The site on this bacterial NUDIX domain-containing protein poses an awkward chemical problem. Acidic and basic side chains crowd together on its loops and strands, with a few nonpolar ones among them. A binder must cover this surface while compensating for the water it strips from charged groups.

Target sequence: MSADSNGDLRFPVSVKGVLLENSRVVLLLNERDEWELPGGRLERGEDPIACLEREFAEELGIGVVAEGILDCWLYRVLPEKEVLIITYGVRRADQREFRASIEHRKFGIFAIPELDGIAMPEGYRRSIRKYAARRSAC

The starting design is a helical minibinder of 83 residues: MSLDERLRRAIEEMKRGKGKPETVELAREILRRVEESGEEPSFLMANFMYEAAKYLEEYGGEEDRELLERLMRAYEKYLDERV

Folding the sequences together gives this model.
Amino acid sequence: MSADSNGDLRFPVSVKGVLLENSRVVLLLNERDEWELPGGRLERGEDPIACLEREFAEELGIGVVAEGILDCWLYRVLPEKEVLIITYGVRRADQREFRASIEHRKFGIFAIPELDGIAMPEGYRRSIRKYAARRSAC
Amino acid sequence: MSLDERLRRAIEEMKRGKGKPETVELAREILRRVEESGEEPSFLMANFMYEAAKYLEEYGGEEDRELLERLMRAYEKYLDERV
Repeated sequence: MSADSNGDLRFPVSVKGVLLENSRVVLLLNERDEWELPGGRLERGEDPIACLEREFAEELGIGVVAEGILDCWLYRVLPEKEVLIITYGVRRADQREFRASIEHRKFGIFAIPELDGIAMPEGYRRSIRKYAARRSAC
Repeated sequence: MSLDERLRRAIEEMKRGKGKPETVELAREILRRVEESGEEPSFLMANFMYEAAKYLEEYGGEEDRELLERLMRAYEKYLDERV
């Protein structure tokens, strides 16, 4: 985030999704060797749910349906780079197999207890646990 | 040796705290491609730029400050589109 010419603070926004199936979550490995939720940058004029659907199709080759917001926080990814993260719970809209369509990324599927042993920002870990708790209450 | 093989080797050596001359040489080559020719960095090039900047923060000296700043700036541009 940086100030614009009028001094207004602006934040890029990223929309991320928790797809939890059989008590397991799908994550993507980024270029910092950290695991992150699938999703990405909200574009001009794009609705957050449309962004989420687009990113899951692009990154994993599957369709999803949003089931509600889990969390929202300001993520300092680097000392002078802040991104507003919005996380949603999602479920599949189809039964296609996962395909990492981004040439340089790979995916992994993790049981919730495994999350403490991998490199991942706490906000994503918190979002996954919120969705798991929500699903268990049903 | 291919560029990708050079990048992977350099990343591995940096994680061991070694290979500074080769890392500096490769960093300058990558930055020439990204800054001068406008080449879009690959995932591996981005990983290298990030790791090289961290490496120079820890193992570099004053003579490496300009290179470190260029690596971080190039990586920040890559990051602007991907988080």

All structures and outcomes here are computed, not measured, with each change judged by how a model rates the predicted interface. Each variant is built on the best design so far, called the template, and every swap is in the binder.

## Variant 1: E51→F

What E51→F does, basically, is boost predicted binding. On helix 3, E51 sits close to a like charge, the target's D33. Phenylalanine instead lies against the target's R32 and D33, so the gain plausibly combines relief from repulsion with new packing. This variant becomes the template.

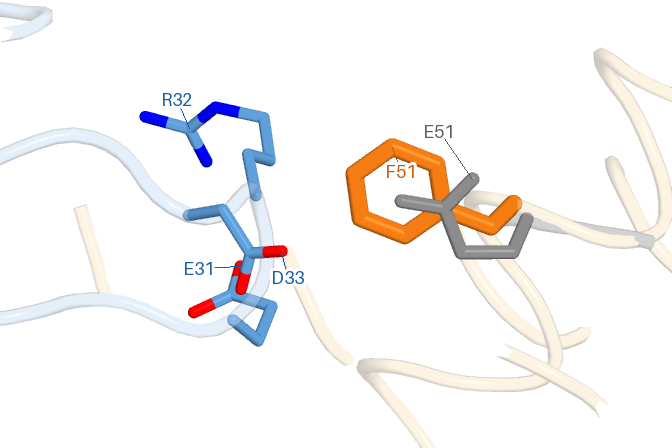
E51→F beside the target's E31, R32 and D33, with the old side chain gray, the new one orange and target residues blue. Dashes in these pictures mark polar contacts in a single prediction; only those that persist from model to model count as bonds in the text.

## Variant 2: F43→Q, F51→Q, M72→V

With F43→Q, F51→Q and M72→V, predicted affinity declines steeply from the template's. In the template, F43 on helix 3 covers the target's N30, E31 and H104, F51 covers its R32 and D33, and M72 on helix 4 grazes its L78. The variant cannot be placed reliably. Losing two aromatic rings is a likely cause, though no swap is isolated.

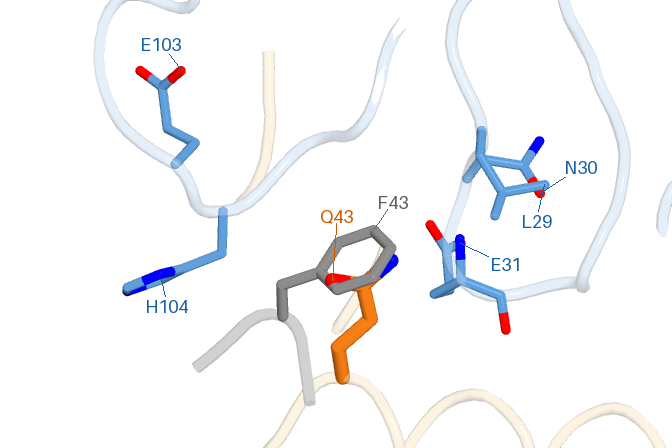
F43→Q near the target's N30, E31 and H104.

## Variant 3: N47→R, F51→N, Y75→L

The combination of N47→R, F51→N and Y75→L destabilizes the modelled complex. On helix 3, R47 gains a salt bridge to the target's D33 but loses asparagine's hydrogen bond to the backbone of target E31. N51 only brushes the target. On helix 4, leucine gives up Y75's hydrogen bonds and packing with the target's E31 and R32. Together, the losses seem to outweigh the new bridge.

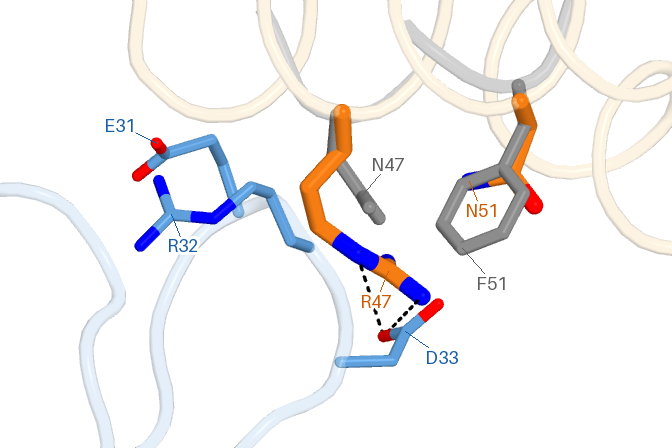
N47→R and F51→N beside the target's E31, R32 and D33.

## Variant 4: D80→R

Introducing D80→R lowers the binder's predicted affinity. This helix 4 position keeps its backbone hydrogen bond to the target's R41, but the salt bridge to target K81 disappears. A positive charge probably sits poorly between two basic neighbours.

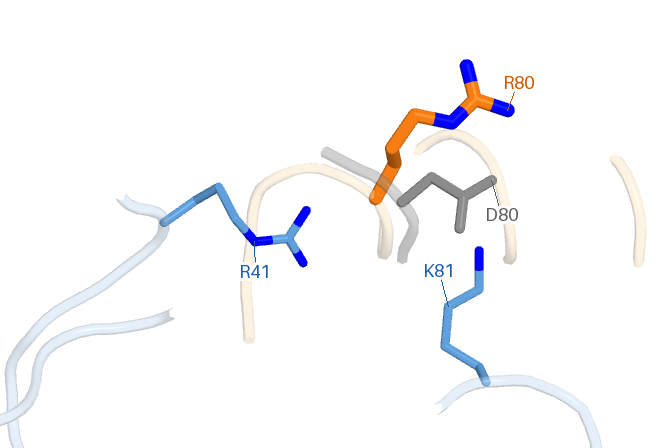
D80→R with the target's R41 and K81.

## Variant 5: F51→M, E76→Y, L79→Q

Versus the template, the variant with F51→M, E76→Y and L79→Q is predicted to be the weaker binder. M51 retains phenylalanine's partners. On helix 4, Y76 still touches the target's K81, and adds packing on its L78 and a hydrogen bond to its P79 backbone. Q79, however, loses leucine's contact with target V77. Putting a polar group on this nonpolar patch may be the cost, but the swaps cannot be separated.

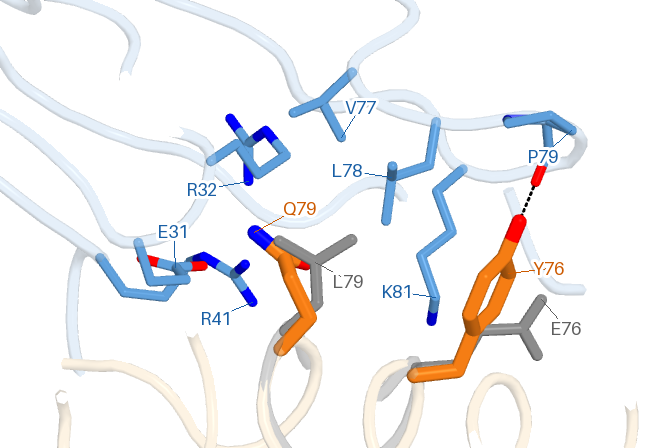
L79→Q and E76→Y near the target's V77, L78, P79 and K81.

## Variant 6: Y50→E

What Y50→E does is sharply reduce predicted binding. Both side chains at this helix 3 position rest against the target's R32, yet glutamate forms no salt bridge, and the binder's Y75 stops packing on that arginine. A broad ring apparently suits R32 better than an opposite charge does here.

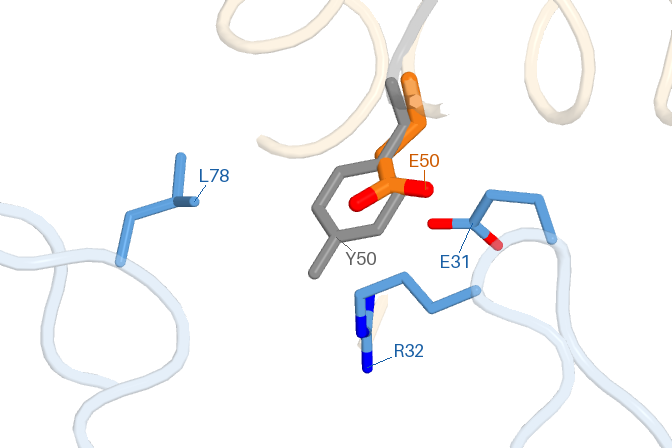
Y50→E with the target's E31, R32 and L78.

## Variant 7: V83→L

For V83→L, predicted affinity improves on the template's. The binder's C-terminal residue touches the target's own V83 before and after, while its backbone hydrogen bond to target R41 now joins backbone to backbone. The binder's E76 also regains contact with target L78. The longer side chain may seat the tail better, and this variant becomes the template.

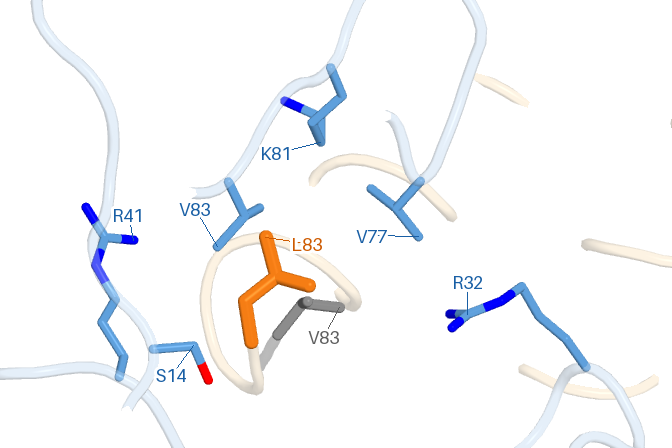
V83→L near the target's S14, R41, V77 and V83.

## Variant 8: Y78→D

The Y78→D swap greatly destabilizes the modelled complex. Y78 on helix 4 lies against the target's E31, whereas the aspartate variant has no dependable predicted placement. It presumably both removes that packing and brings two acids together.

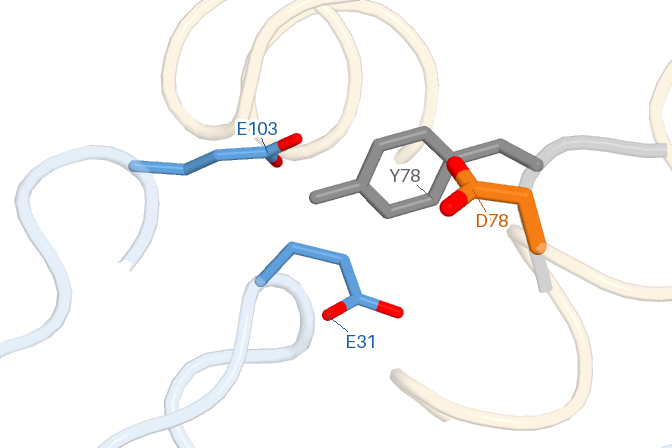
Y78→D, laid onto the template's pose, near the target's E31 and E103.

## Variant 9: S42→N, F43→V, A46→R

Introducing S42→N, F43→V and A46→R lowers predicted affinity substantially. Loop position 42 has no lasting target contact either way. V43 loses phenylalanine's packing on the target's N30 and hardly reaches its E31. R46 forms a salt bridge with target E31, where alanine simply nestled. The binder shifts, finding new contacts, but its N47 and Y75 stop packing on that glutamate. The original fit seems worth more than its replacements.

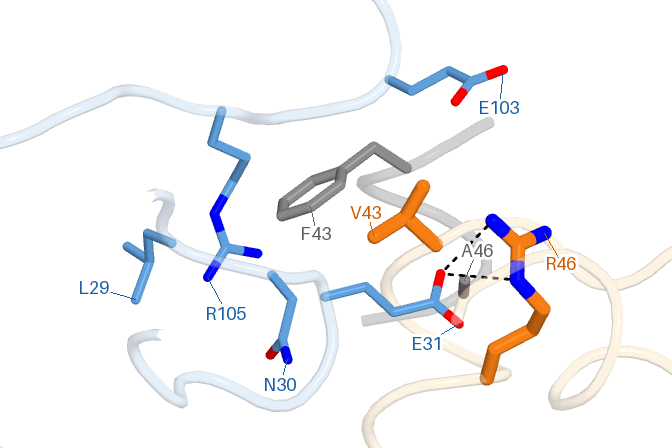
F43→V and A46→R near the target's N30, E31 and R105.

## Variant 10: A46→G, Y50→H, Y78→F

Versus the template, the A46→G, Y50→H and Y78→F variant is expected to bind far more weakly. G46 nearly loses contact with the target's E31, while H50 and F78 keep their respective partners, target R32 and E31. The contacts explain little of so large a drop, although glycine could also loosen helix 3.

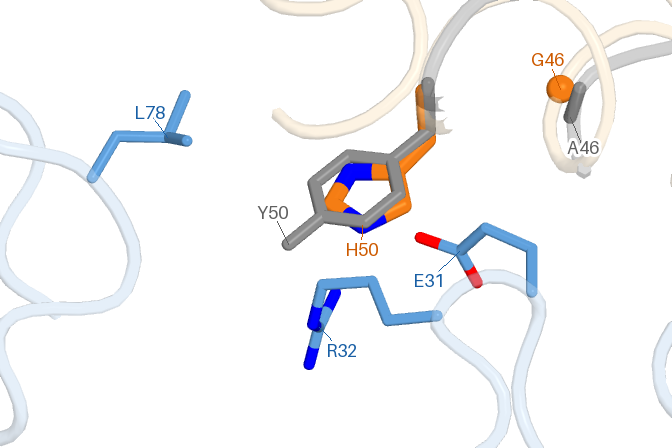
Y50→H and A46→G with the target's E31, R32 and L78.

## Variant 11: N47→R, F51→L, R82→K

What N47→R, F51→L and R82→K do together is reduce predicted binding. R47 again trades the hydrogen bond to the target's E31 backbone for a bridge to its D33. L51 loses the ring's packing on target R32, and K82 on helix 4 merely skims the target's R41 and E103, where arginine had no stable contact. Thinner packing at position 51 may contribute.

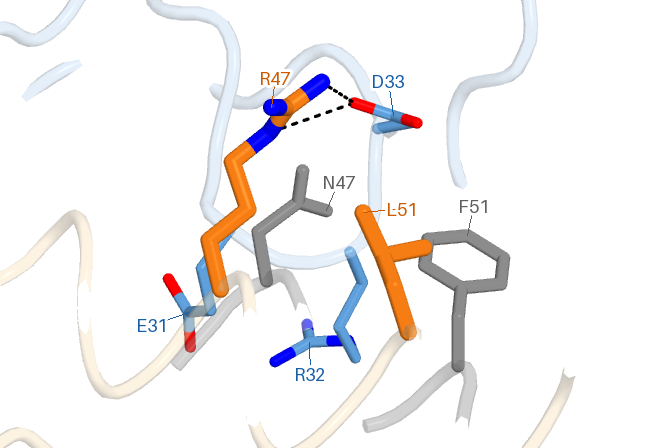
N47→R and F51→L beside the target's E31, R32 and D33.

## Variant 12: Y78→K

With Y78→K, predicted affinity declines from the template's. Lysine might have paired with the target's E31, but it holds no lasting contact, and the binder's Y75 loses its hydrogen bond to that glutamate. Both charges fare worse than tyrosine here, which suggests that the ring's packing matters.

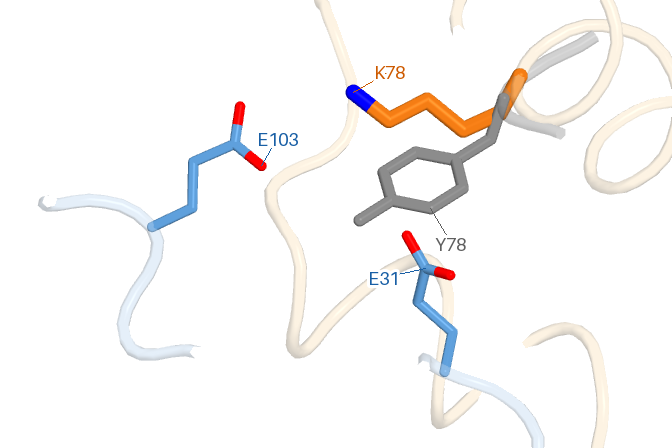
Y78→K near the target's E31 and E103.

## Variant 13: Y75→Q, Y78→Q, L79→V

Combining Y75→Q, Y78→Q and L79→V severely destabilizes the modelled complex. In the template, these helix 4 residues collectively cover the target's E31, R32, V77, L78 and K81. With all three made smaller, no convincing binding position emerges, probably because too much packing goes at once.

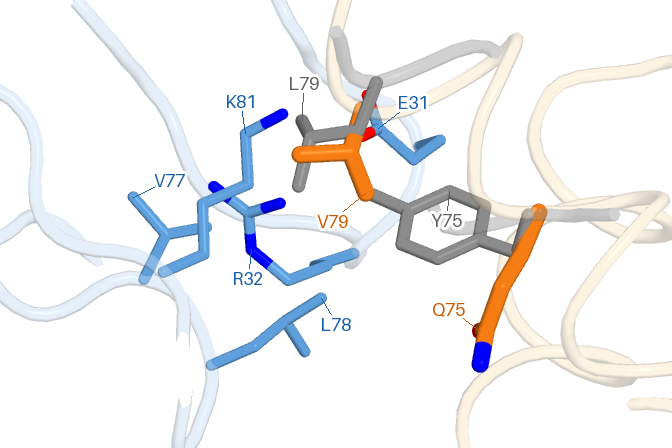
L79→V and Y75→Q near the target's E31, R32, V77 and L78.

## Variant 14: Y75→M

Introducing Y75→M lowers predicted affinity by a wide margin. Tyrosine hydrogen-bonds to the target's E31 and R32 and packs against both, as well as its L78. Methionine makes neither bond and only glances off the surface. The position appears to need a ring with a polar tip.

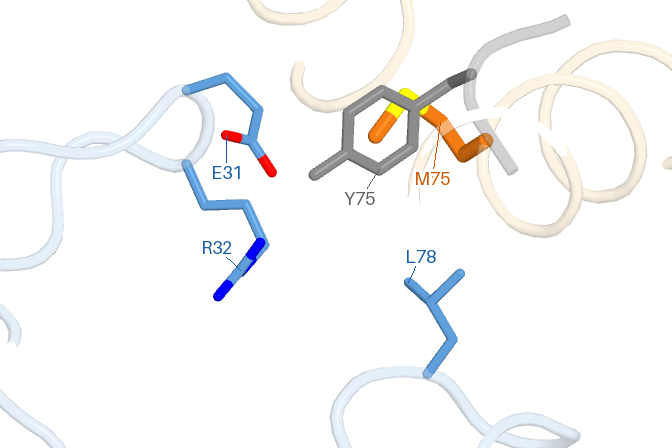
Y75→M with the target's E31, R32 and L78.

## Variant 15: K15→M

Versus the template, K15→M is predicted to give a much weaker binder. K15 reaches from helix 1 to form a salt bridge with the target's D33. Methionine, similar in length but uncharged, makes no stable contact, which points to the charge as the important feature.

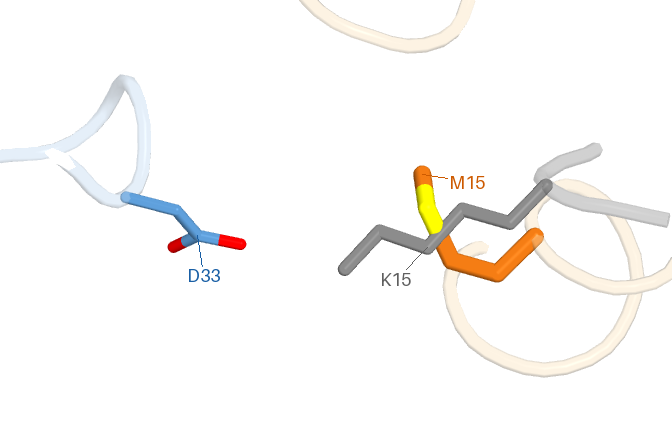
K15→M with the target's D33.

## Variant 16: A46→V

What A46→V does is reduce predicted binding. Both residues touch the target's E31, so the contacts offer no explanation. Branched valine may crowd the spot or suit the helix less well.

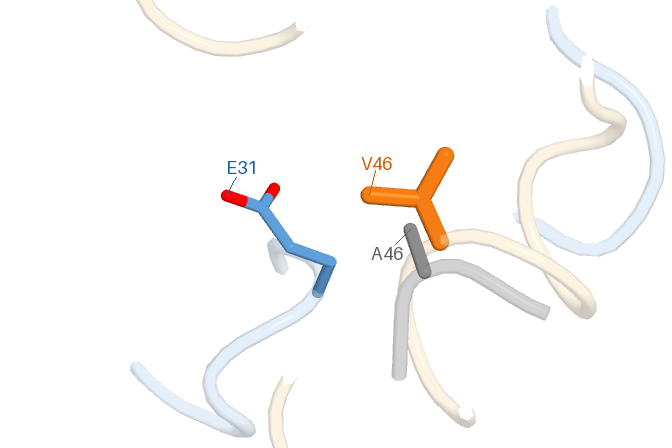
A46→V with the target's E31.

## Variant 17: R8→E, N47→R, R65→D

With R8→E, N47→R and R65→D, predicted affinity improves on the template's. On helix 1, E8 hydrogen-bonds to the target's H104, where arginine had no lasting partner. The binder's D4 also bonds to that histidine, despite approaching the like charge of target E103. R47 now bridges to the target's D33 while keeping the bond to its E31 backbone. Position 65 on helix 4 has no steady contact either way.

Unlike the earlier R47 variants, this one retains F51, which may matter, but no single swap can be credited. All three are carried forward.

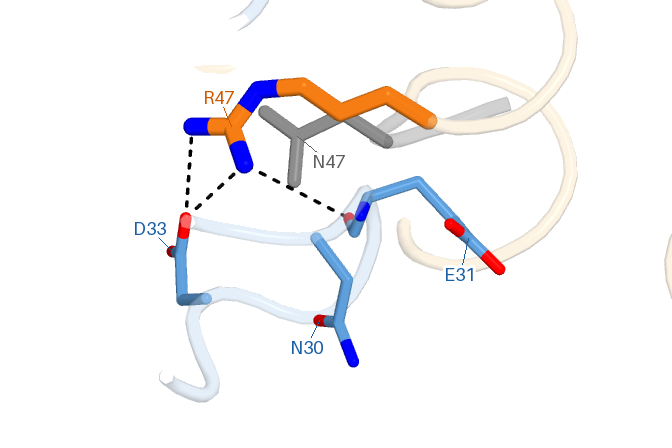
N47→R with the target's N30, E31 and D33.

## What the target asks of a binder

Variant 17 is the best design overall, carrying R8→E, N47→R, E51→F, R65→D and V83→L. Its modelled interface is confident, and its predicted binding is far better than the starting design's.

Final sequence: MSLDERLERAIEEMKRGKGKPETVELAREILRRVEESGEEPSFLMARFMYFAAKYLEEYGGEEDDELLERLMRAYEKYLDERL

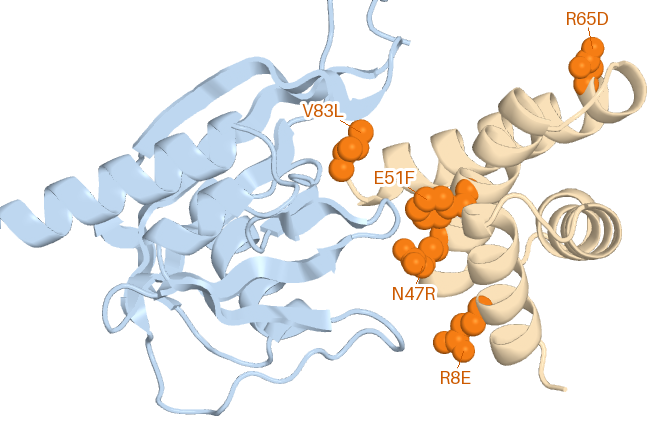
The final complex, with the target pale blue, the binder pale orange and side chains that differ from the start as orange spheres.

The predictions favor aromatic cover for the target's charged E31, R32 and D33. The binder's Y50, F51, Y75 and Y78 supply it, with Y75 adding hydrogen bonds. F43 appears to belong to this group, though it is never swapped alone. Position 46 does best as alanine.

Around that core, they favor charges that find a partner: binder K15 with target D33, and binder D80 with target K81. Leucine at binder position 83 suits the target's V83, and L79 plausibly suits its V77 and L78. The binder's R47 and E8, paired with the target's D33 and H104, are supported only as part of a combination.

The predictions argue against an acid at binder position 51, a base at 80, a larger residue at 46, and giving up the tyrosines, even for a charge that looks complementary.